A helical minibinder for monomethylamine corrinoid protein 1

The surface that the binder covered on monomethylamine corrinoid protein 1, from Methanosarcinales, had two parts. One was a mostly helical patch of phenylalanine, leucine and methionine side chains that also carried a glutamate. The other was built largely from loops and adjoining helix ends, where aspartates, threonines and a histidine lay among nonpolar residues.

Target sequence: MANQEIFDKLRDAIVNQNVAGTPELCKEALAAGVPALDIITKGLSVGMKIVGDKFEAAEIFLPQIMMSGKAMSNAMEVLTPELEKNKKEGEEAGLAITFVAEGDIHDIGHRLVTTMLGANGFQIVDLGVDVLNENVVEEAAKHKGEKVLLVGSALMTTSMLGQKDLMDRLNEEKLRDSVKCMFGGAPVSDKWIEEIGADATAENAAEAAKVALEVMK

Starting binder, 89 residues: SEEERERNIERIVARFERYAREAGEEEEGRELVQRARRRLERLADESLVQLVRLLDENPLTPDEMREILYFLADGDYEGFAEVLIRVAQ

The predicted pose of the binder on its target:
Amino acid sequence: MANQEIFDKLRDAIVNQNVAGTPELCKEALAAGVPALDIITKGLSVGMKIVGDKFEAAEIFLPQIMMSGKAMSNAMEVLTPELEKNKKEGEEAGLAITFVAEGDIHDIGHRLVTTMLGANGFQIVDLGVDVLNENVVEEAAKHKGEKVLLVGSALMTTSMLGQKDLMDRLNEEKLRDSVKCMFGGAPVSDKWIEEIGADATAENAAEAAKVALEVMK
Amino acid sequence: SEEERERNIERIVARFERYAREAGEEEEGRELVQRARRRLERLADESLVQLVRLLDENPLTPDEMREILYFLADGDYEGFAEVLIRVAQ
């Protein structure tokens, strides 16, 4: 039977706030040979998206989304070790240099994206928050000749404008062709990505992992 | 009521504004707070009451307040829920 039935069960477990059952379904899916990343991206994250939409549409309330979140958290306790194990066992996606833009200290989405990239076989260099573009360029220069992805996030419009400056600096240092550049954050759009000459954007951490893998092919 | 709903939204926004002011990030945070307000305006009355209570009843570090604001402003309800679970423990 197709894995879609397993993904539907995982999705529904999140939507139905099945705190105890969701991690058990994850264990069953792993035992059936379903990759941990697929469990997350095709099952659990789809469920969390549905729950989030319902919460914003006032169809469910705060306790309900918190219970779905707890189901997700319990599932991730099961899945994270599997992701780390698979990373070590040999998909070579490349090196991801992750950072939050200069003038920006918002690290929560950054941390989640970094974790998902590591789980997807990227080696990680995490520069942290409030990172100067000069430091990003210096780190990229150390890895010339490697498969390198720069992953930057910005939450504020002012910190997003620094993404253009970073692209300019990469071109000035003749590093632009040495790296792929992915930028995210609420103000970042496909139009902005095209305007600054970057490679990709993503709307959430799970999508970021998928897009990063595609960009690095 | 509409008046109670508005008071609850303003109460939550005031917590975010106080955080930004006390962190010396008032200008940087203005866009973020505006986006969070727009999200709050879509939530159920019951969710607003519950969020006010959760924020009032739990001591929050500046980092925790920042996390809540960031996830809410971004519409990242997975992260939003995770932070609230952690704070409420």

All structures and effects on binding were computed with a model, and none was measured. Each trial made one or more swaps in the parent, the best design up to that point, and was compared with it. Target residues are identified as such below, and all others belong to the binder.

1. Asparagine in place of Arg39 gave a large predicted loss. From helix 2, the arginine had formed a salt bridge with target Glu56, and without it the binder could not be placed reliably. Asparagine is shorter and uncharged, so it probably could not sustain that link.

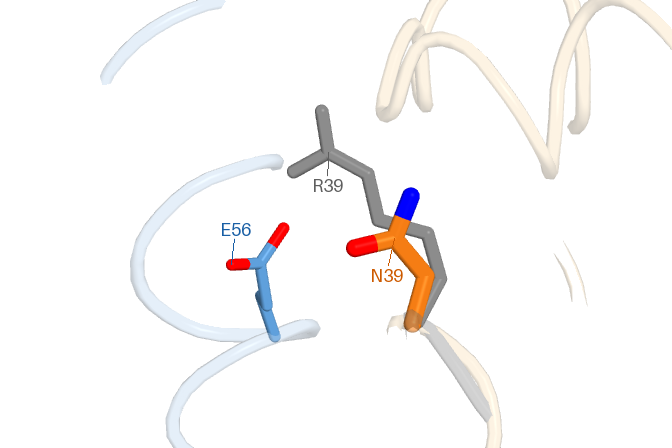
Asparagine (orange, the new side chain) in place of Arg39 (gray, the old), laid onto the parent's pose beside Glu56 of the target (blue). Each close-up shows one of several predicted models, with close polar atoms joined by dashes; the text follows the consensus of the predictions, so the two can differ.

2. Glutamine in place of Arg66 was predicted to be neutral. This helix 4 position gave up a salt bridge with target Asp107 and contact with target Ile105 and His106, and only grazed target Met156. New contacts from Tyr70 and Phe71 may have compensated. The parent was retained.

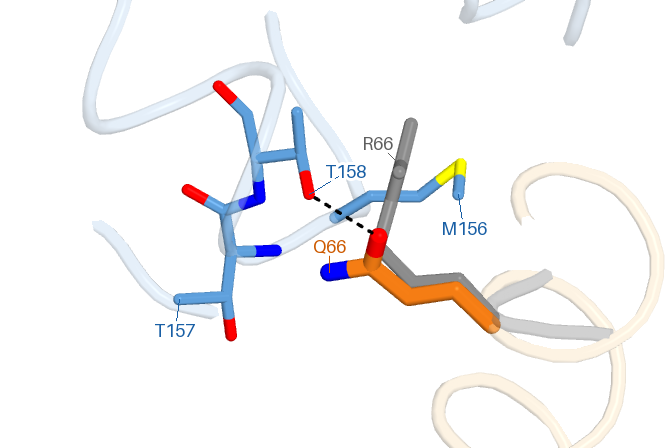
Glutamine in place of Arg66, with target Met156, Thr157 and Thr158.

3. Aspartate in place of Glu31, valine in place of Glu67, tryptophan in place of Phe71 and tyrosine in place of Asp74 left predicted binding about the same. The binder shifted, bringing the valine, tryptophan and tyrosine against target Ile105, Phe55 and Pro187, respectively. Position 31 lost its hydrogen bond to target Thr157, and Arg42 its salt bridge with target Glu56. The changes apparently cancelled, and none was kept.

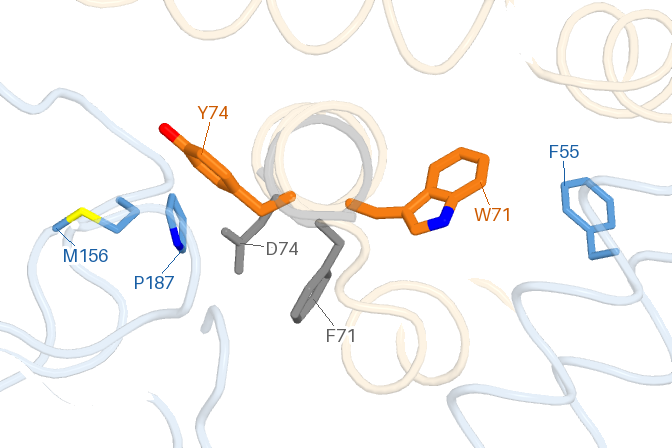
Tyrosine in place of Asp74 and tryptophan in place of Phe71, with target Phe55, Met156 and Pro187.

4. Lysine in place of both Arg39 and Arg66, serine in place of Glu78 and phenylalanine in place of Leu84 were predicted to weaken binding greatly. Although the lysines preserved the charge, neither kept its salt bridge, to target Glu56 or Asp107, in the altered pose. The small serine also lost the packing against target Met48 and Met72. Positive charge alone may be insufficient at position 39, but the accompanying swaps left this uncertain.

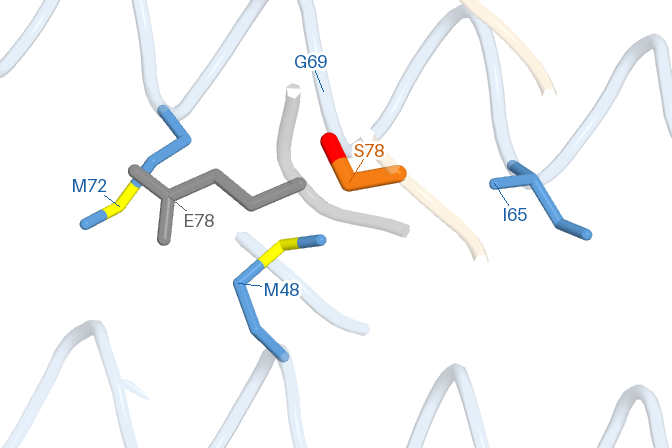
Serine in place of Glu78, with target Met48, Ile65, Gly69 and Met72.

5. Arginine in place of Glu6, alanine in place of Arg11, glutamine in place of Arg66 and aspartate in place of Glu67 were together predicted to be neutral. The helix 1 positions, 6 and 11, had no lasting contact with the target before or after. Asp67 still rested on target Ile108, and losing the salt bridge to target Asp107 again seemed tolerable. The starting design remained the parent.

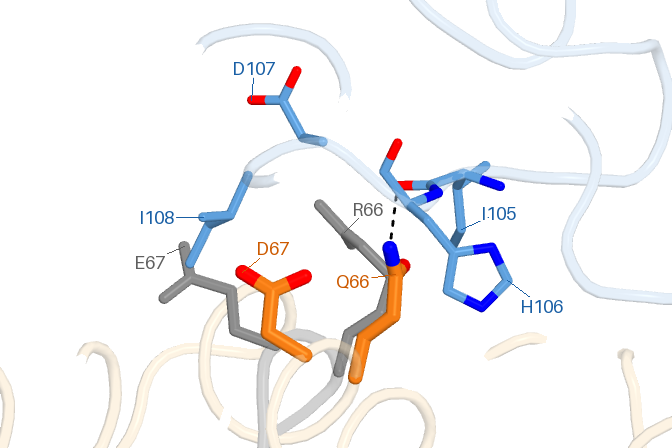
Glutamine in place of Arg66 and aspartate in place of Glu67, with target Ile105, His106, Asp107 and Ile108.

6. Tryptophan in place of Glu25 made no appreciable difference to expected affinity and was not kept. Both side chains reached from a binder loop to target Ile105, and the larger ring found no additional partner.

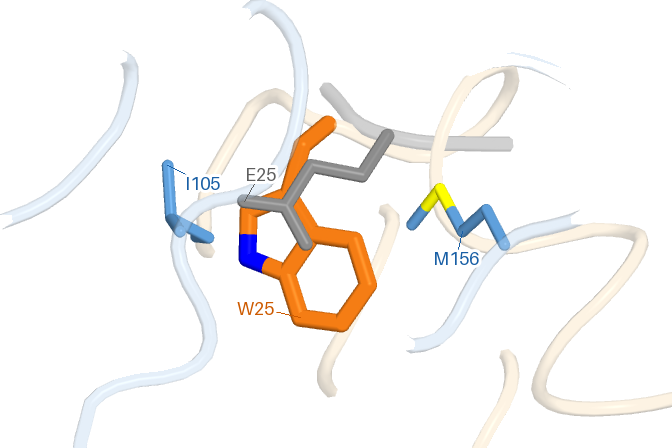
Tryptophan in place of Glu25, with target Ile105 and Met156.

7. Leucine in place of Glu25, glutamine in place of Arg66, asparagine in place of Tyr70 and methionine in place of Gly79 produced a predicted gain. Leu25 lay against target Met156, and Met79 reached target Ile108 where glycine had offered no side chain. Gln66 hydrogen-bonded to target Asp104 and the backbone of target Ile105, and Asn70 to the backbone of target Leu155. Elsewhere, Glu28 gained hydrogen bonds to target Thr157, while Gln50 lost its bond to target Leu62. Amides can both donate and accept hydrogen bonds, which plausibly suited the exposed loop backbone, but no single swap could be credited. All four were carried forward.

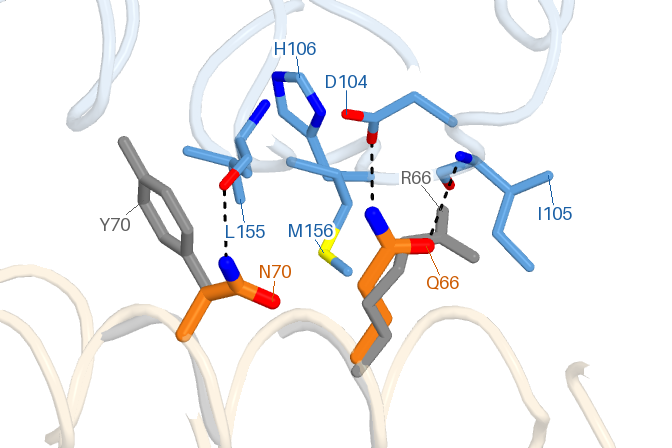
Glutamine in place of Arg66 and asparagine in place of Tyr70, with target Asp104, Ile105, His106, Leu155 and Met156.

8. Valine in place of Leu32 was expected to reduce affinity. The leucine, on helix 2, had rested against target Met156, which the shorter valine did not reach. One turn away, Glu28 lost its contact with that methionine and its hydrogen bonds to target Thr157, suggesting that the leucine helped to seat this part of the helix.

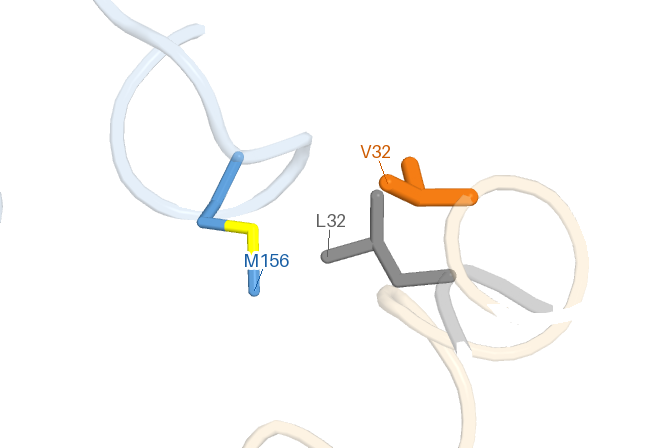
Valine in place of Leu32, with target Met156.

9. Alanine in place of Leu51 was predicted to be strongly deleterious. No dependable model of the complex emerged, although the leucine, on helix 3, had only brushed target Leu62. So slight a contact did not explain the result. The leucine may instead have supported the binder's own fold.

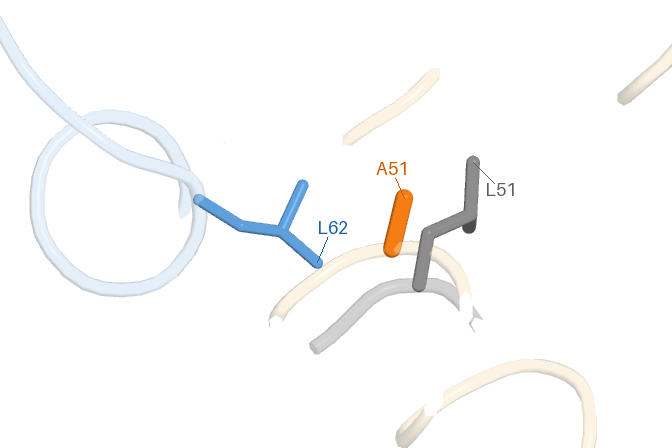
Alanine in place of Leu51, laid onto the parent's pose, with target Leu62.

10. With isoleucine in place of Leu32, the design was expected to be a weaker binder. The new side chain merely skimmed target Leu155, Met156 and Thr157, and Glu28 again lost its hydrogen bonds to that threonine. Isoleucine matches leucine in size but, like valine, branches next to the backbone, so shape probably mattered as well as nonpolar character.

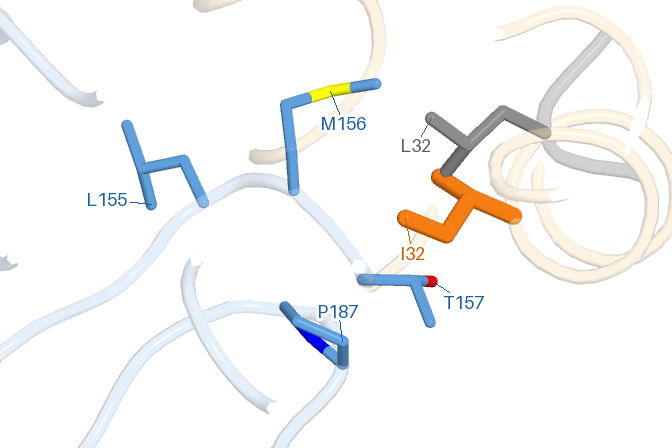
Isoleucine in place of Leu32, with target Leu155, Met156, Thr157 and Pro187.

11. Tyrosine in place of Phe71 was predicted to strengthen binding. Both rings lay against target Leu155 from helix 4, the added hydroxyl had no steady hydrogen bond to the target, and Glu28 lost a hydrogen bond to the side chain of target Thr157. The contacts therefore did not account for the improvement. Tyr71 became part of the parent.

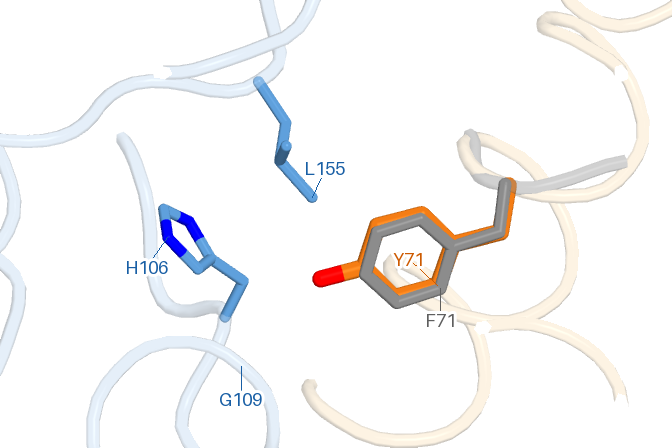
Tyrosine in place of Phe71, with target His106, Gly109 and Leu155.

12. Glutamine in place of Glu46, serine in place of Asp63, tyrosine in place of Asn70 and valine in place of Ile85 brought neither a predicted gain nor a loss. Serine removed a negative charge near target Asp107 and bonded to the backbone of target Ile105 and Asp107. Tyrosine gave up the hydrogen bond to target Leu155 but added contact with target Met156, while positions 46 and 85 kept their partners. Opposing effects may have balanced, and the swaps were not retained.

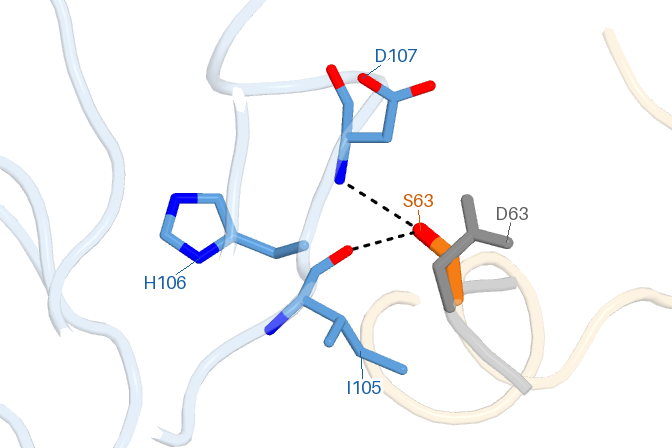
Serine in place of Asp63, with target Ile105, His106 and Asp107.

13. Methionine in place of Glu28, asparagine in place of both Glu67 and Glu82, and arginine in place of Glu78 led to a large predicted loss. In the parent, Glu28 had hydrogen-bonded to the backbone of target Thr157 and Thr158, and Glu67 to that of target Asp107, Ile108 and Gly109. Both sets of bonds disappeared and the binder moved. These stretches appeared to begin helices, where free backbone NH groups suit a carboxylate. Losing that pairing was a likely cause, though no swap was isolated.

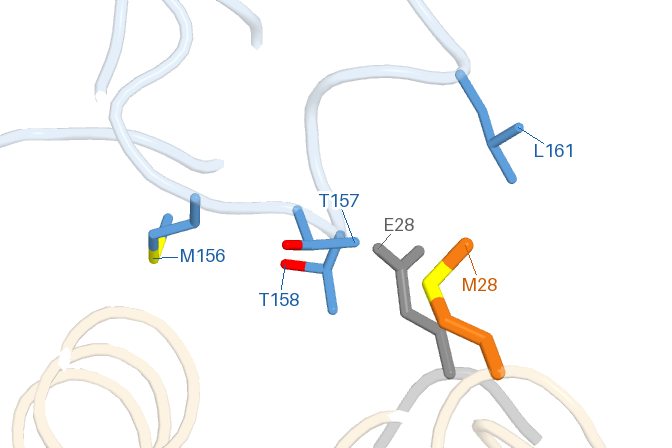
Methionine in place of Glu28, with target Met156, Thr157, Thr158 and Leu161.

14. Histidine in place of Arg39, isoleucine in place of Arg42, aspartate in place of Glu67 and leucine in place of Glu78 were expected to reduce affinity sharply. The binder's position became too uncertain to assign contacts. Both arginines that had paired with target Glu56 were gone. Aspartate at 67 had been tolerated in trial 5, but that was before this position bonded to the target's backbone, so its shorter reach may also have counted.

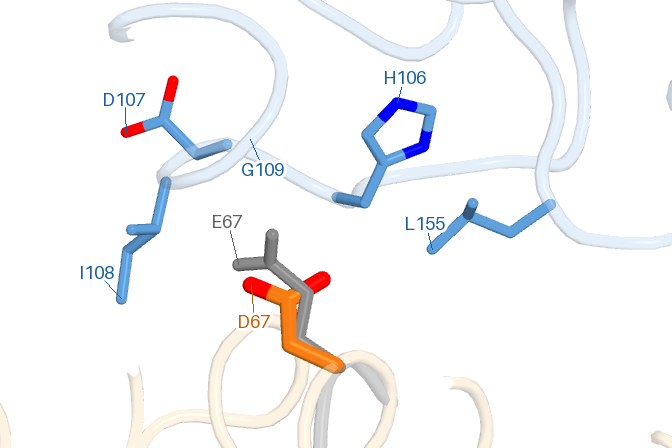
Aspartate in place of Glu67, laid onto the parent's pose, with target His106, Asp107, Ile108, Gly109 and Leu155.

15. Histidine in place of Gln66 was predicted to be deleterious. The ring kept a hydrogen bond to target Asp104 and lay against target Ile105, His106 and Met156, but glutamine's bonds to the loop backbone were lost, as was the bond from Asn70 to target Leu155. The flexible amide seemed to fit this loop better than a rigid ring.

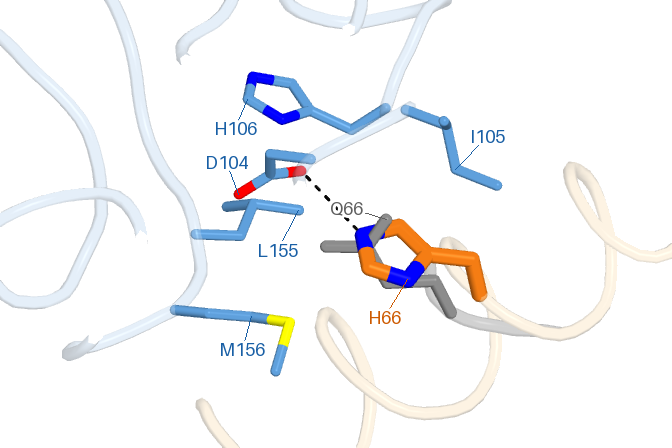
Histidine in place of Gln66, with target Asp104, Ile105, His106, Leu155 and Met156.

16. Lysine in place of Leu32, glutamine in place of Glu46, alanine in place of Glu78 and leucine in place of Met79 were predicted to weaken binding. Lysine still met target Met156 and added a hydrogen bond to the backbone of target Leu155. Positions 46 and 78 kept their partners, and position 79 moved from target Leu112 to target Ile108. However, Leu25 and Glu28 came away from target Met156, and Glu28 lost its backbone bond to target Thr157. This resembled the other swaps at position 32, without proving lysine responsible.

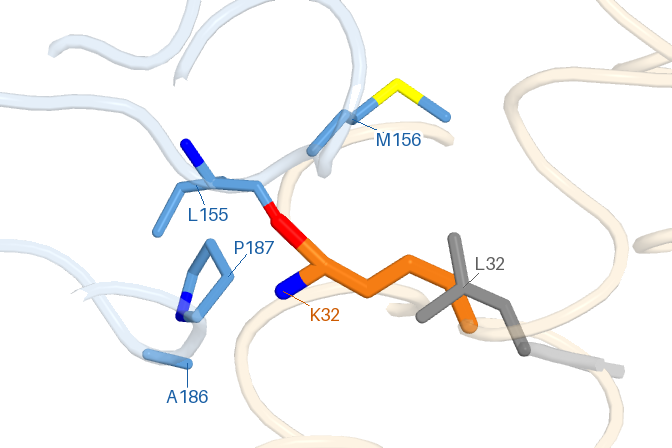
Lysine in place of Leu32, with target Leu155, Met156, Ala186 and Pro187.

17. With histidine in place of Arg39, lysine in place of Arg42, aspartate in place of Glu64 and arginine in place of Gln66, the design was expected to be a much weaker binder. No reliable pose was found. The swaps replaced both partners of target Glu56 and the glutamine bonded to target Asp104, whereas Glu64 had scarcely met the target. The loss could not be apportioned, but it matched every other variant lacking Arg39.

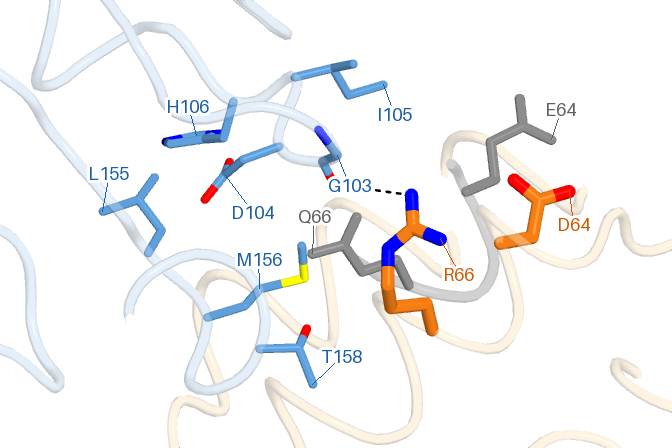
Arginine in place of Gln66 and aspartate in place of Glu64, laid onto the parent's pose, with target Gly103 to His106, Leu155, Met156 and Thr158.

18. Lysine in place of Glu67 gave a large predicted loss. It formed a salt bridge with target Asp107 and stayed against target His106, but the backbone hydrogen bonds vanished, and Glu28 lost contacts with target Met156 and Thr157. Lysine cannot accept hydrogen bonds from NH groups, and these were apparently worth more than the new charge pair.

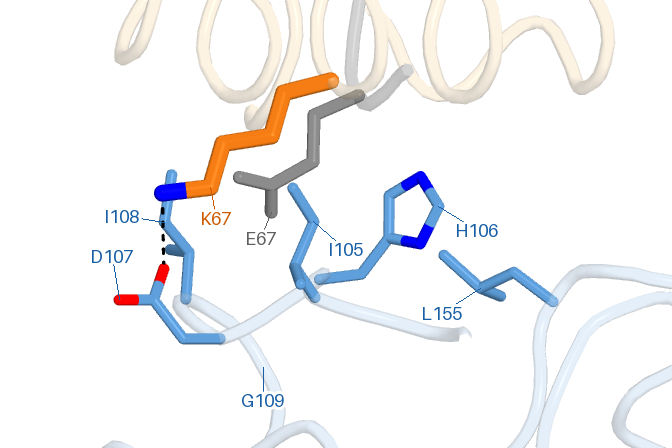
Lysine in place of Glu67, with target Ile105 to Gly109 and Leu155.

The best design was that of trial 11, carrying Leu25, Gln66, Asn70, Tyr71 and Met79. It was expected to be a much stronger binder than the starting design, and its interface was modelled with confidence.

Final binder: SEEERERNIERIVARFERYAREAGLEEEGRELVQRARRRLERLADESLVQLVRLLDENPLTPDEMQEILNYLADGDYEMFAEVLIRVAQ

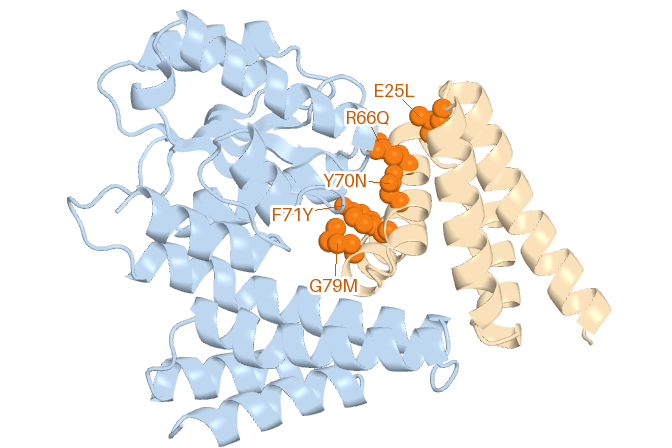
The whole final complex, with the target pale blue, the binder pale orange and the side chains that differ from the start as orange spheres.

On the target's helical patch, the predictions favored arginine at binder position 39, paired with target Glu56 alongside Arg42 and Tyr77. Nonpolar side chains covered the neighboring surface, Leu43 and Phe80 on target Phe55, and Leu54, Leu84 and Ile85 on target Met66, although none of these was tested alone. Leucine was also favored over alanine at 51, perhaps for the sake of the fold.

Around the target's loops, the predictions favored side chains that could bond to exposed backbone: glutamates at 28 and 67 and glutamine at 66, with asparagine at 70 apparently more replaceable. Beside them, leucine was preferred at 32, against target Met156, and tyrosine at 71, against target Leu155. Leu25 and Met79 added nonpolar contacts but were favored only as part of a group. The changes to avoid, by these predictions, were replacing Arg39, trimming Leu51, putting valine or isoleucine at 32 or histidine at 66, and trading the backbone hydrogen bonds of Glu67 for a salt bridge with target Asp107.